# Minibinder design against the strand and helix of Prp

A phenylalanine on an exposed β-strand is the landmark of this site on Prp, the ribosomal-processing cysteine protease of Bacillota. The starting design, an 85-residue minibinder, met its backbone with a strand and its side chain with a helix. All structures here were modeled, and the effects on binding are computed estimates that no experiment has tested.

Target sequence: MITVTKTPGKLTVSGHAGYAERGKDIVCEAVTSQVQTLTASIGQLAHDKPVFSLSSGFYELSLEELGDKSLFLVSAFMVGMRLLQDGYPEHVKVI

Starting binder: NPGETEVVVKSEKEAKEILKAAIKRAKSEGKKQHIIVRVKYADGSPAAKVSVDVSPEDSDEVLKAKEEEFLRRFEFAKKFAEENS

Predicted starting complex, target first:
Amino acid sequence: MITVTKTPGKLTVSGHAGYAERGKDIVCEAVTSQVQTLTASIGQLAHDKPVFSLSSGFYELSLEELGDKSLFLVSAFMVGMRLLQDGYPEHVKVI
Amino acid sequence: NPGETEVVVKSEKEAKEILKAAIKRAKSEGKKQHIIVRVKYADGSPAAKVSVDVSPEDSDEVLKAKEEEFLRRFEFAKKFAEENS
Repeated sequence: MITVTKTPGKLTVSGHAGYAERGKDIVCEAVTSQVQTLTASIGQLAHDKPVFSLSSGFYELSLEELGDKSLFLVSAFMVGMRLLQDGYPEHVKVI
Repeated sequence: NPGETEVVVKSEKEAKEILKAAIKRAKSEGKKQHIIVRVKYADGSPAAKVSVDVSPEDSDEVLKAKEEEFLRRFEFAKKFAEENS
């Protein structure tokens, strides 16, 4: 299961979807694509300098010092994660 | 910390060398190794941390997968930091 958690100071995406085997897990790939799009859009569209961490089954983004455009992009990311939770309730959970 | 390496790197080659050295240490010492590579923006401010764990019991197939994923994450972070500096 992938767990998505947001506090005022950070966004955390952790776990593995467990929808299919490695290399064929479309739920994991959808989350990865949305995470990369969020990170890139904060830089390219909002022109903020985010700080983030990556490891296996882990992404964390500092929300501190992000401007209103970046926080709007984070809100759009949360919409996408809730849609994935609706489609794959046993594989994605937004807390 | 024993078994932990945290370094600033600027290239995939450096990141790969750090991981290769950690794999050798895990096998020779029989202990897990935790690698953190730090990526910075051009002004020197922090952009990202990219991490991986390797264990002495990891098979060659597991280590190859870990290396590929670690380098993919590093390349994303490096490219991001370069483009947003």

The binder's third strand ran alongside the target's, with backbone hydrogen bonds from A47, K49 and S51 to target F52 and L54. Binder A48, F76, A77 and F80 gathered around target F52, and the binder's second helix also reached the target helix bearing Q36, T39, A40 and G43. Both chains have a K49.

Each variant was made from the template, meaning the best design so far, and compared with it. All mutations were in the binder.

## The paired strand and the loop before it

The first variant was Y41E/K49M. Binder Y41, in the loop, had rested against target K49 and hydrogen-bonded to the backbone of target P50, while binder K49 had paired through its backbone with target F52 and L54. Predicted affinity fell sharply, and the starting design remained the template.

M49 preserved the pairing and added contact with target S53. E41 still touched target K49 but made no bond to P50, and binder F80 and N84 lost contact with target G43. The missing tyrosine bond was a plausible cause, though the two mutations could not be separated.

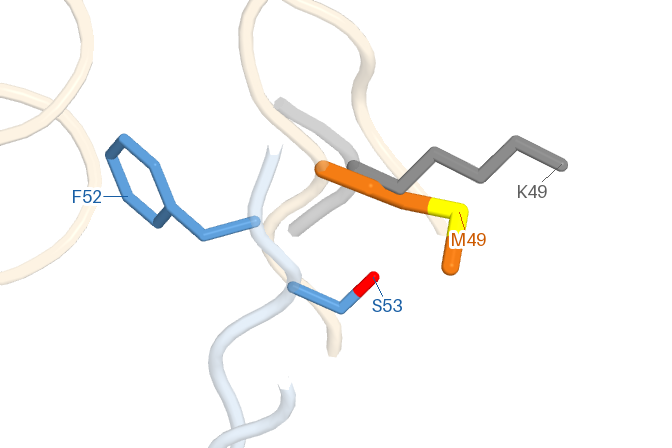
Binder K49M is shown beside target F52 and S53, with the old side chain in gray, the new one in orange and the target residues in blue. Dashes in these pictures mark polar contacts in a single prediction; the discussion ignores those that don't recur across predictions.

D43W replaced a loop aspartate that had formed a salt bridge with target K49. Predicted binding was weaker, and the mutation was dropped. The tryptophan lay against the same lysine, which also gained a hydrogen bond from the backbone of binder N84. An indole can cover a lysine's aliphatic stem but cannot balance its charge, so the result suggested that the ion pair was worth more than the new packing.

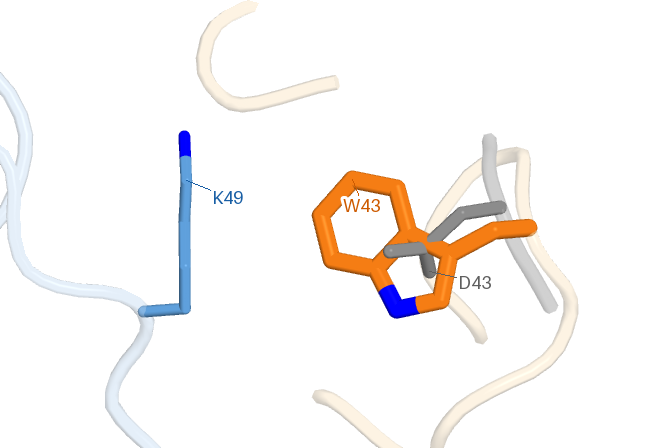
Binder D43W is shown next to target K49.

Y41N/K49I again replaced the tyrosine that held target K49 and P50, along with the binder lysine in the paired strand. The pair was predicted to destabilize the complex severely and was not kept.

I49, a β-branched residue well suited to strands, retained the backbone bonds and touched target S53. N41 only grazed target K49 and made no bond to P50. Binder F80 lost contact with target A40 and G43, while binder E83 gained a hydrogen bond to target Q44. Asparagine was probably too short to do the tyrosine's job, although the isoleucine may have contributed to the loss.

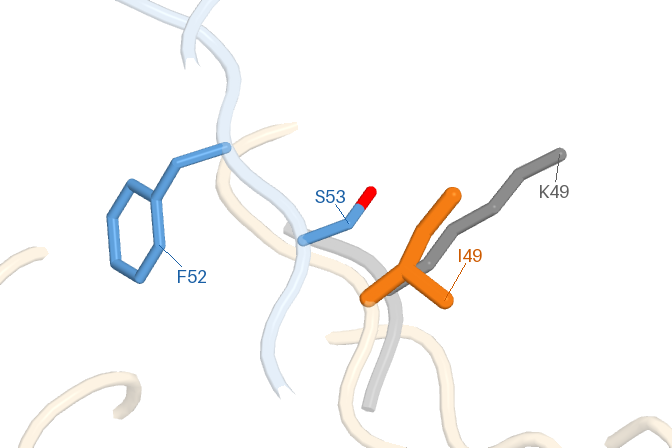
Binder K49I is shown with target F52 and S53.

## Outlying positions and the helix near target S56

K13A/K20R changed two lysines in the binder's first helix, neither of which had a lasting contact with the target. Predicted affinity was essentially unchanged, so the template stood. The new residues also stayed clear of Prp, which probably explained why removing one charge and reshaping another mattered so little.

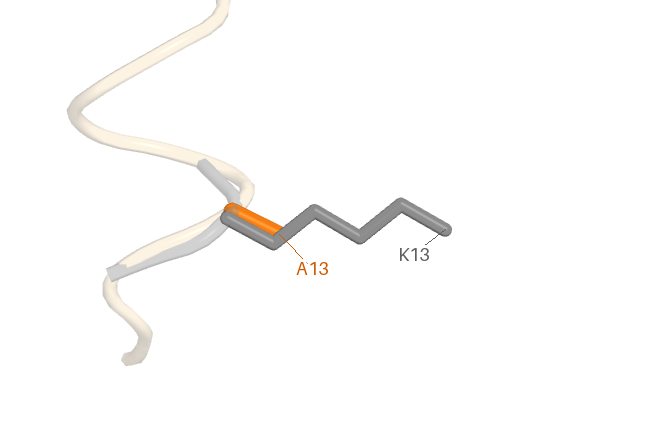
Binder K13A is shown with no target residue close enough to draw.

In the second helix, E69I removed a glutamate that had formed a salt bridge with target R22. This variant was far inferior by the score and was set aside. I69 made no persistent contact with the target, and a new hydrogen bond from binder R73 to the backbone of target S55 did not compensate. The position appeared to need a side chain able to reach polar partners, and isoleucine offers neither a charge nor a hydrogen-bonding group.

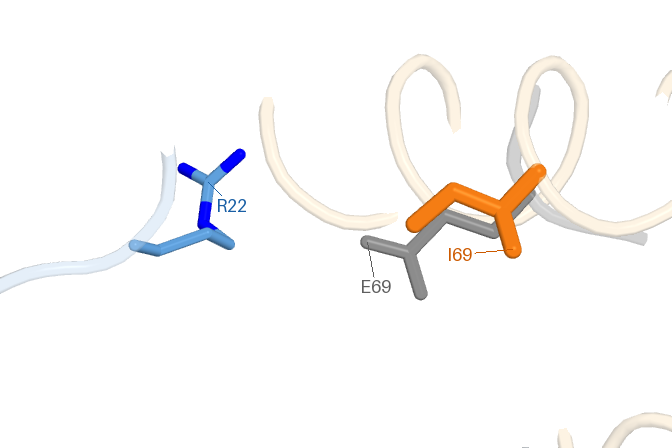
Binder E69I is shown with target R22.

E17A/I36V shortened a glutamate in the first helix and an isoleucine in the second strand, both outside the interface. Predicted binding was about as strong as before, and neither mutation was carried forward. A17 and V36 did not engage the target either, and the modeled fold seemed to tolerate the smaller side chains.

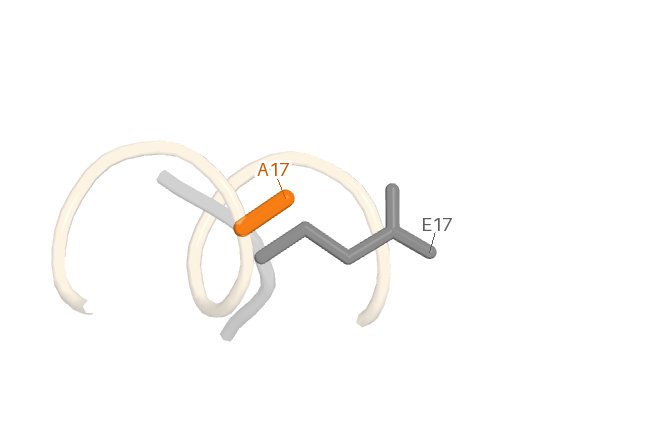
The close-up shows binder E17A, too far from the target for any of its residues to appear.

K31V altered a loop lysine that had no regular partner on Prp. The variant was level with the template by the score and did not replace it. The valine found no partner either, consistent with a position that had little bearing on the interface.

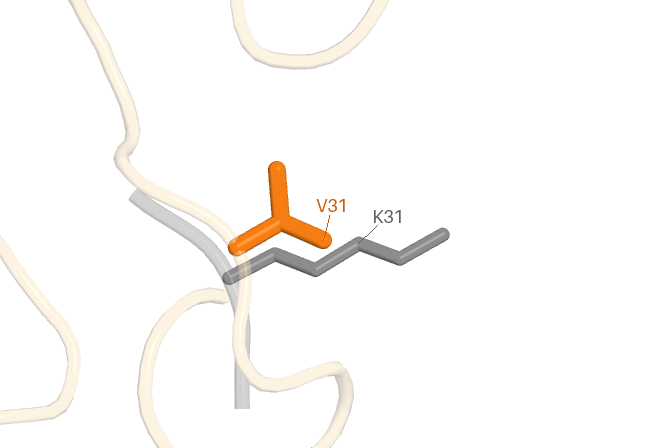
Binder K31V appears without target residues, as none lies near enough.

A42S/R73M combined a change at a noncontacting loop alanine with one at a helix arginine that had lain along target L54, S55 and S56. Predicted affinity rose, and this variant became the template.

S42 stayed out of contact. M73 kept the packing with target L54 and S55 but no longer touched S56, which binder E69 now contacted and hydrogen-bonded. Methionine is flexible and nonpolar, a natural neighbor for leucine, and removing the guanidinium group may have opened the serine to the glutamate. This variant alone could not exclude a role for A42S.

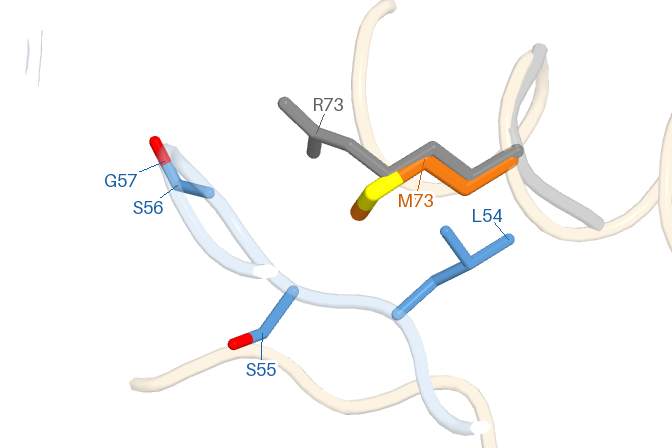
Binder R73M is shown against target L54, S55, S56 and G57.

K10L/M73R changed a loop lysine away from the interface and put arginine in place of the methionine beside target L54 and S55. Predicted binding weakened, so the A42S/R73M template was retained.

L10 did not engage the target. R73 reclaimed target S56, and binder E69 lost both its packing and its hydrogen bond there. Because S42 was still present, the reversal strengthened the inference that methionine at 73 had brought the earlier gain, although K10L kept it from being a clean test.

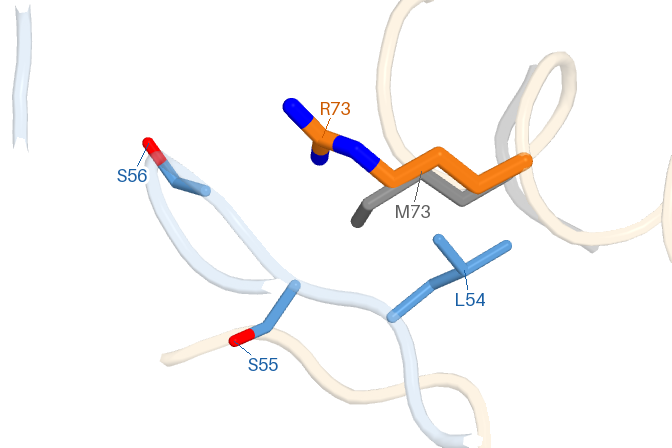
Binder M73R is shown with target L54, S55 and S56.

## The surface around target F52, P50 and Q44

F80V shrank a helix residue whose ring had spanned target T39, A40, G43, P50 and F52. The mutation was predicted to stabilize the complex and joined A42S/R73M in the template.

V80 touched only target F52. However, binder Y41 now packed against target P50, and binder E83 formed a hydrogen bond to target Q44. The phenylalanine may have been too bulky for this spot, with valine letting its neighbors settle against the target. The breadth of a side chain's contacts was a poor guide to its predicted value here.

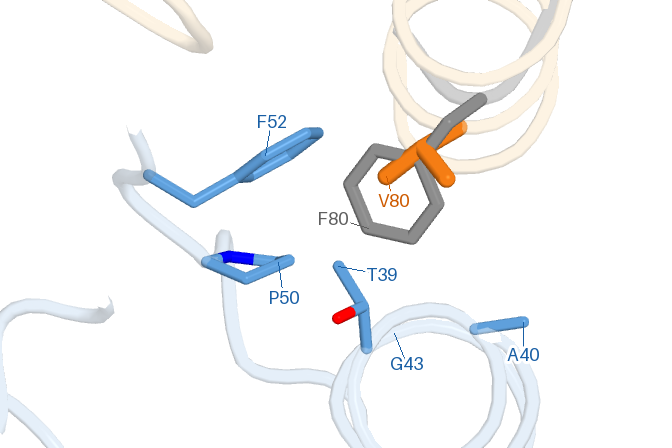
Binder F80V is shown among target T39, A40, G43, P50 and F52.

E83K reversed the charge of the helix residue that hydrogen-bonded to target Q44. Predicted affinity hardly moved, and the template kept its glutamate. K83 only brushed Q44, so that bond appeared dispensable and was unlikely to be the main reason for the gain from F80V.

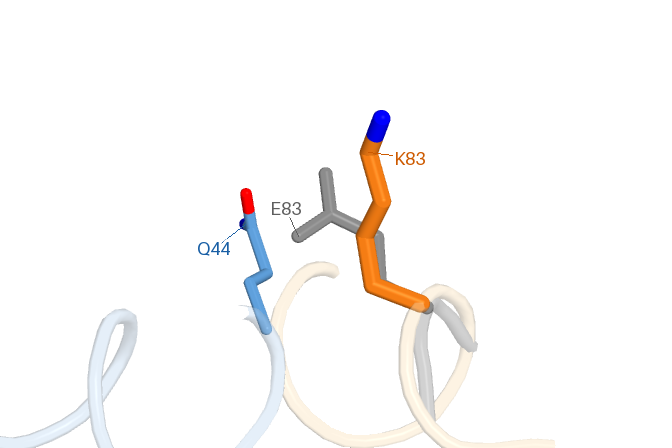
Binder E83K is shown beside target Q44.

Y41V/K49R replaced the tyrosine, now packed against target K49 and P50 and bonded to the P50 backbone, and the strand lysine paired with target F52 and L54. The variant was inferior by the score and was discarded.

R49 maintained the strand pairing, as methionine and isoleucine had. V41 made only a glancing contact with target K49 and none with P50, and binder N84 lost target G43. With the charge at 49 conserved this time, suspicion fell more heavily on the loss of tyrosine.

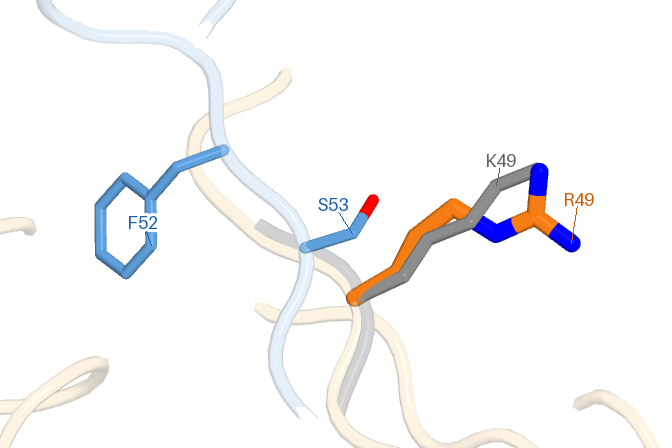
Binder K49R is shown alongside target F52 and S53.

I35V/V80F trimmed a noncontacting isoleucine in the second strand and restored phenylalanine where valine had touched target F52. Predicted affinity fell, and the template was unchanged.

V35 stayed away from the target, while F80 regained target T39, A40, G43 and P50. Binder V50 picked up contact with target L54, but the packing of Y41 against target P50 and the bond from E83 to target Q44 both disappeared. This mirrored F80V and supported the idea that a large ring crowded the site, though I35V could have played a part.

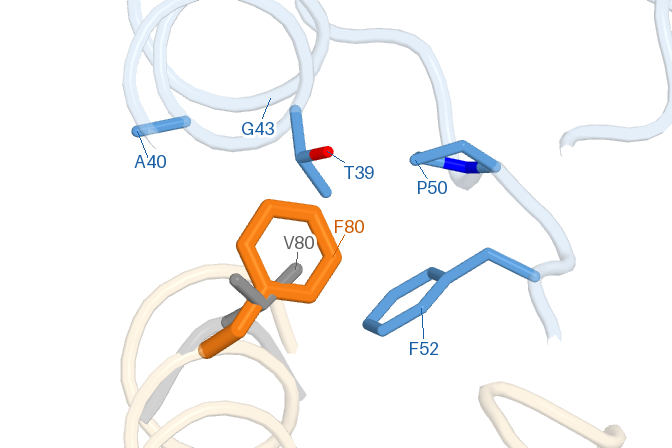
Binder V80F is shown with target T39, A40, G43, P50 and F52.

F76Y added a hydroxyl to the helix ring that sat against target Q36, T39 and F52. It was predicted neither to stabilize nor to destabilize the complex appreciably, and F76 stayed. Y76 kept the packing and added hydrogen bonds to the backbone of target Q36 and A40. Those bonds may only have repaid the cost of taking the hydroxyl out of water.

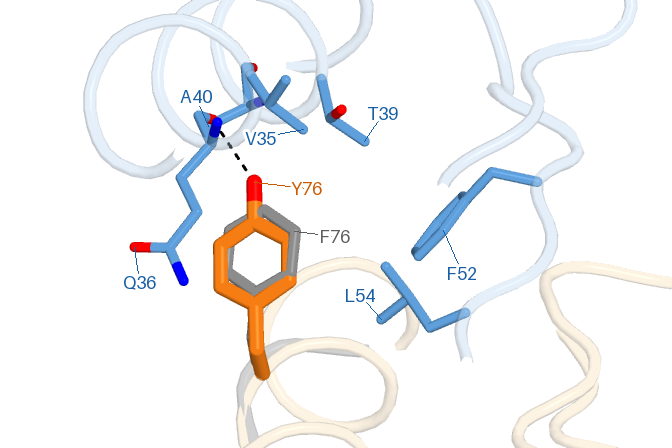
Binder F76Y is shown near target V35, Q36, T39, A40, F52 and L54.

Y41F/V80W removed the hydroxyl from the tyrosine that held target K49 and P50, and enlarged the valine beside target F52. Predicted binding was weaker than the template's, and neither mutation was adopted.

F41 kept target K49 but lost both the packing and the bond with P50. W80 spread over target T39, K49, P50 and F52 and hydrogen-bonded to the T39 backbone. Binder N84 gained a backbone bond to target K49, while binder D43 lost its salt bridge to it. Either the missing hydroxyl or the bulk at 80 could have been responsible, and both readings agreed with earlier variants.

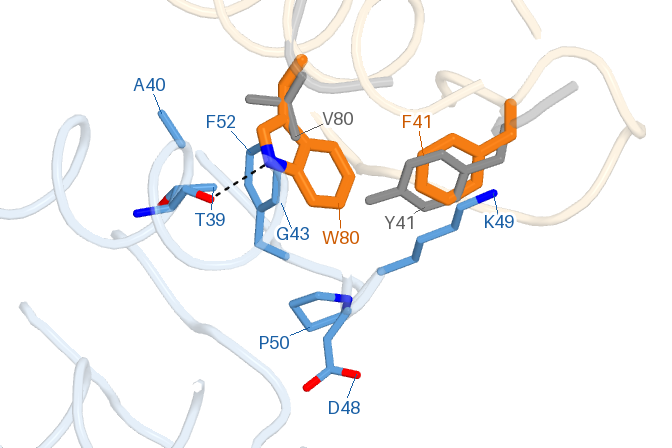
Binder V80W and Y41F are shown with target T39, A40, G43, D48, K49, P50 and F52.

## The strand and helix flanking target L54

A48V/S51K enlarged two residues of the paired strand: an alanine whose methyl group touched target F52 and a serine whose backbone bonded to target L54. The pair was predicted to destabilize the complex and was left out.

V48 still touched target F52 and K51 kept the backbone pairing, but binder A77 lost contact with F52. Valine may have taken up room that the helix needed to approach the ring. An effect of the lysine could not be ruled out.

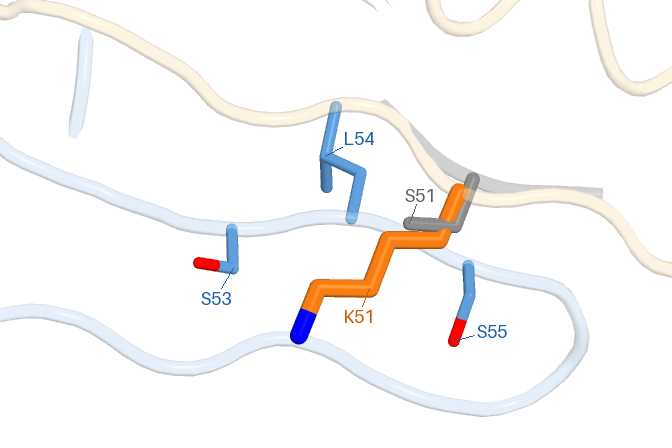
Binder S51K is shown opposite target S53, L54 and S55.

Y41D/E69D placed aspartate at the tyrosine holding target K49 and P50 and at the glutamate bonded to target S56. Predicted affinity dropped steeply, so the template stood.

D41 scarcely reached target K49 and lost P50, and binder N84 lost target G43. D69 gave up target S56 and formed a salt bridge with target R22. That ion pair did not rescue the variant, but the simultaneous loss of tyrosine left the cost of the shorter acid at 69 uncertain.

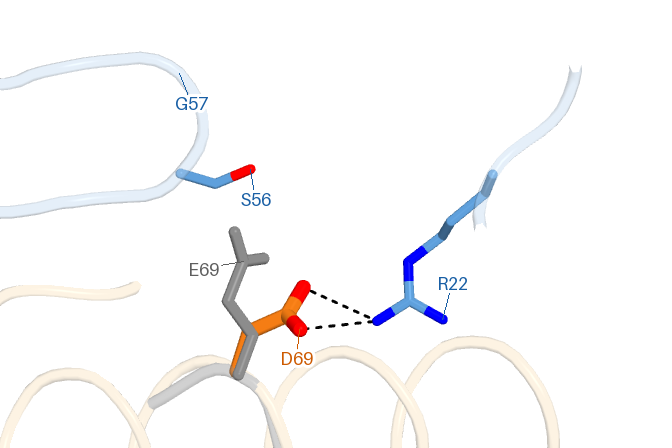
Binder E69D is shown with target R22, S56 and G57.

K20R/E68R introduced arginines in the first and second helices, at positions with no lasting contact with Prp. Predicted binding was neither clearly stronger nor weaker, and the template was kept. Neither arginine engaged the target, so even a charge reversal directly beside E69 seemed harmless.

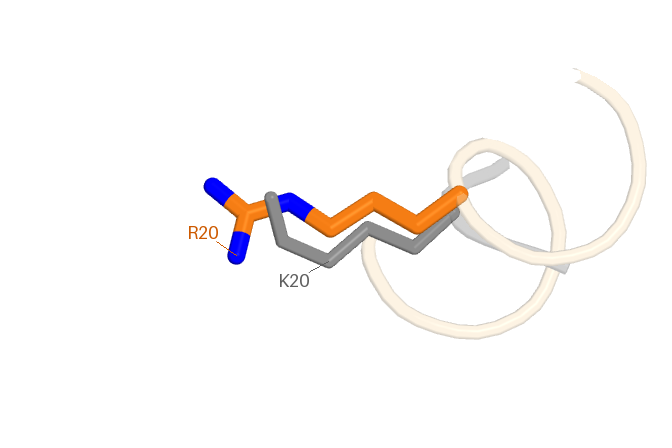
Binder K20R is shown with no target residue within drawing range.

## What Prp wants from a binder

The best design carried A42S/R73M/F80V. It was far superior to the starting design by the score, and its interface was predicted with confidence.

Final binder: NPGETEVVVKSEKEAKEILKAAIKRAKSEGKKQHIIVRVKYSDGSPAAKVSVDVSPEDSDEVLKAKEEEFLRMFEFAKKVAEENS

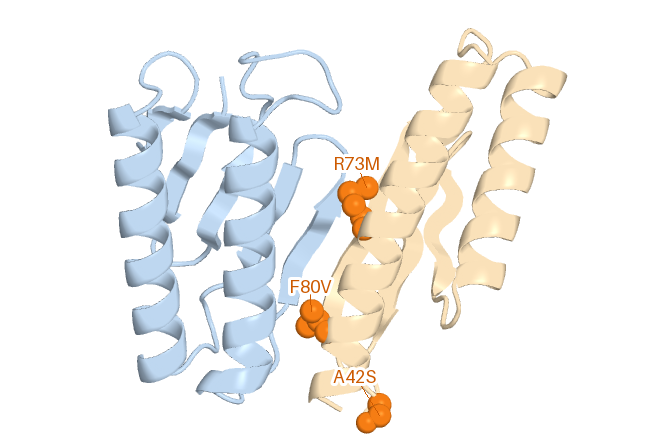
The whole final complex is shown with the target in pale blue, the binder in pale orange and the side chains that differ from the start as orange spheres.

The predictions favored a binder strand paired with target F52 and L54 through the backbone of positions 47, 49 and 51. Around target F52, they favored an aromatic ring at binder 76, either phenylalanine or tyrosine, and compact nonpolar neighbors: A48, A77 and V80. Methionine appeared to suit binder 73 better than arginine, covering target L54 and S55 while leaving S56 accessible.

At the flanks, the predictions favored glutamate at binder 69, within reach of target S56 or R22, and aspartate at 43 opposite target K49. They also favored tyrosine at 41 for its bond to the target P50 backbone. Every variant that replaced it had weaker predicted binding, though each carried a second mutation.

The changes to avoid, on these predictions, were large aromatics at 80, nonpolar replacements for the acids at 43 and 69, loss of Y41, and possibly added bulk at 48 or 51. Extra hydrogen bonds at 76 and most changes outside the interface offered no predicted gain.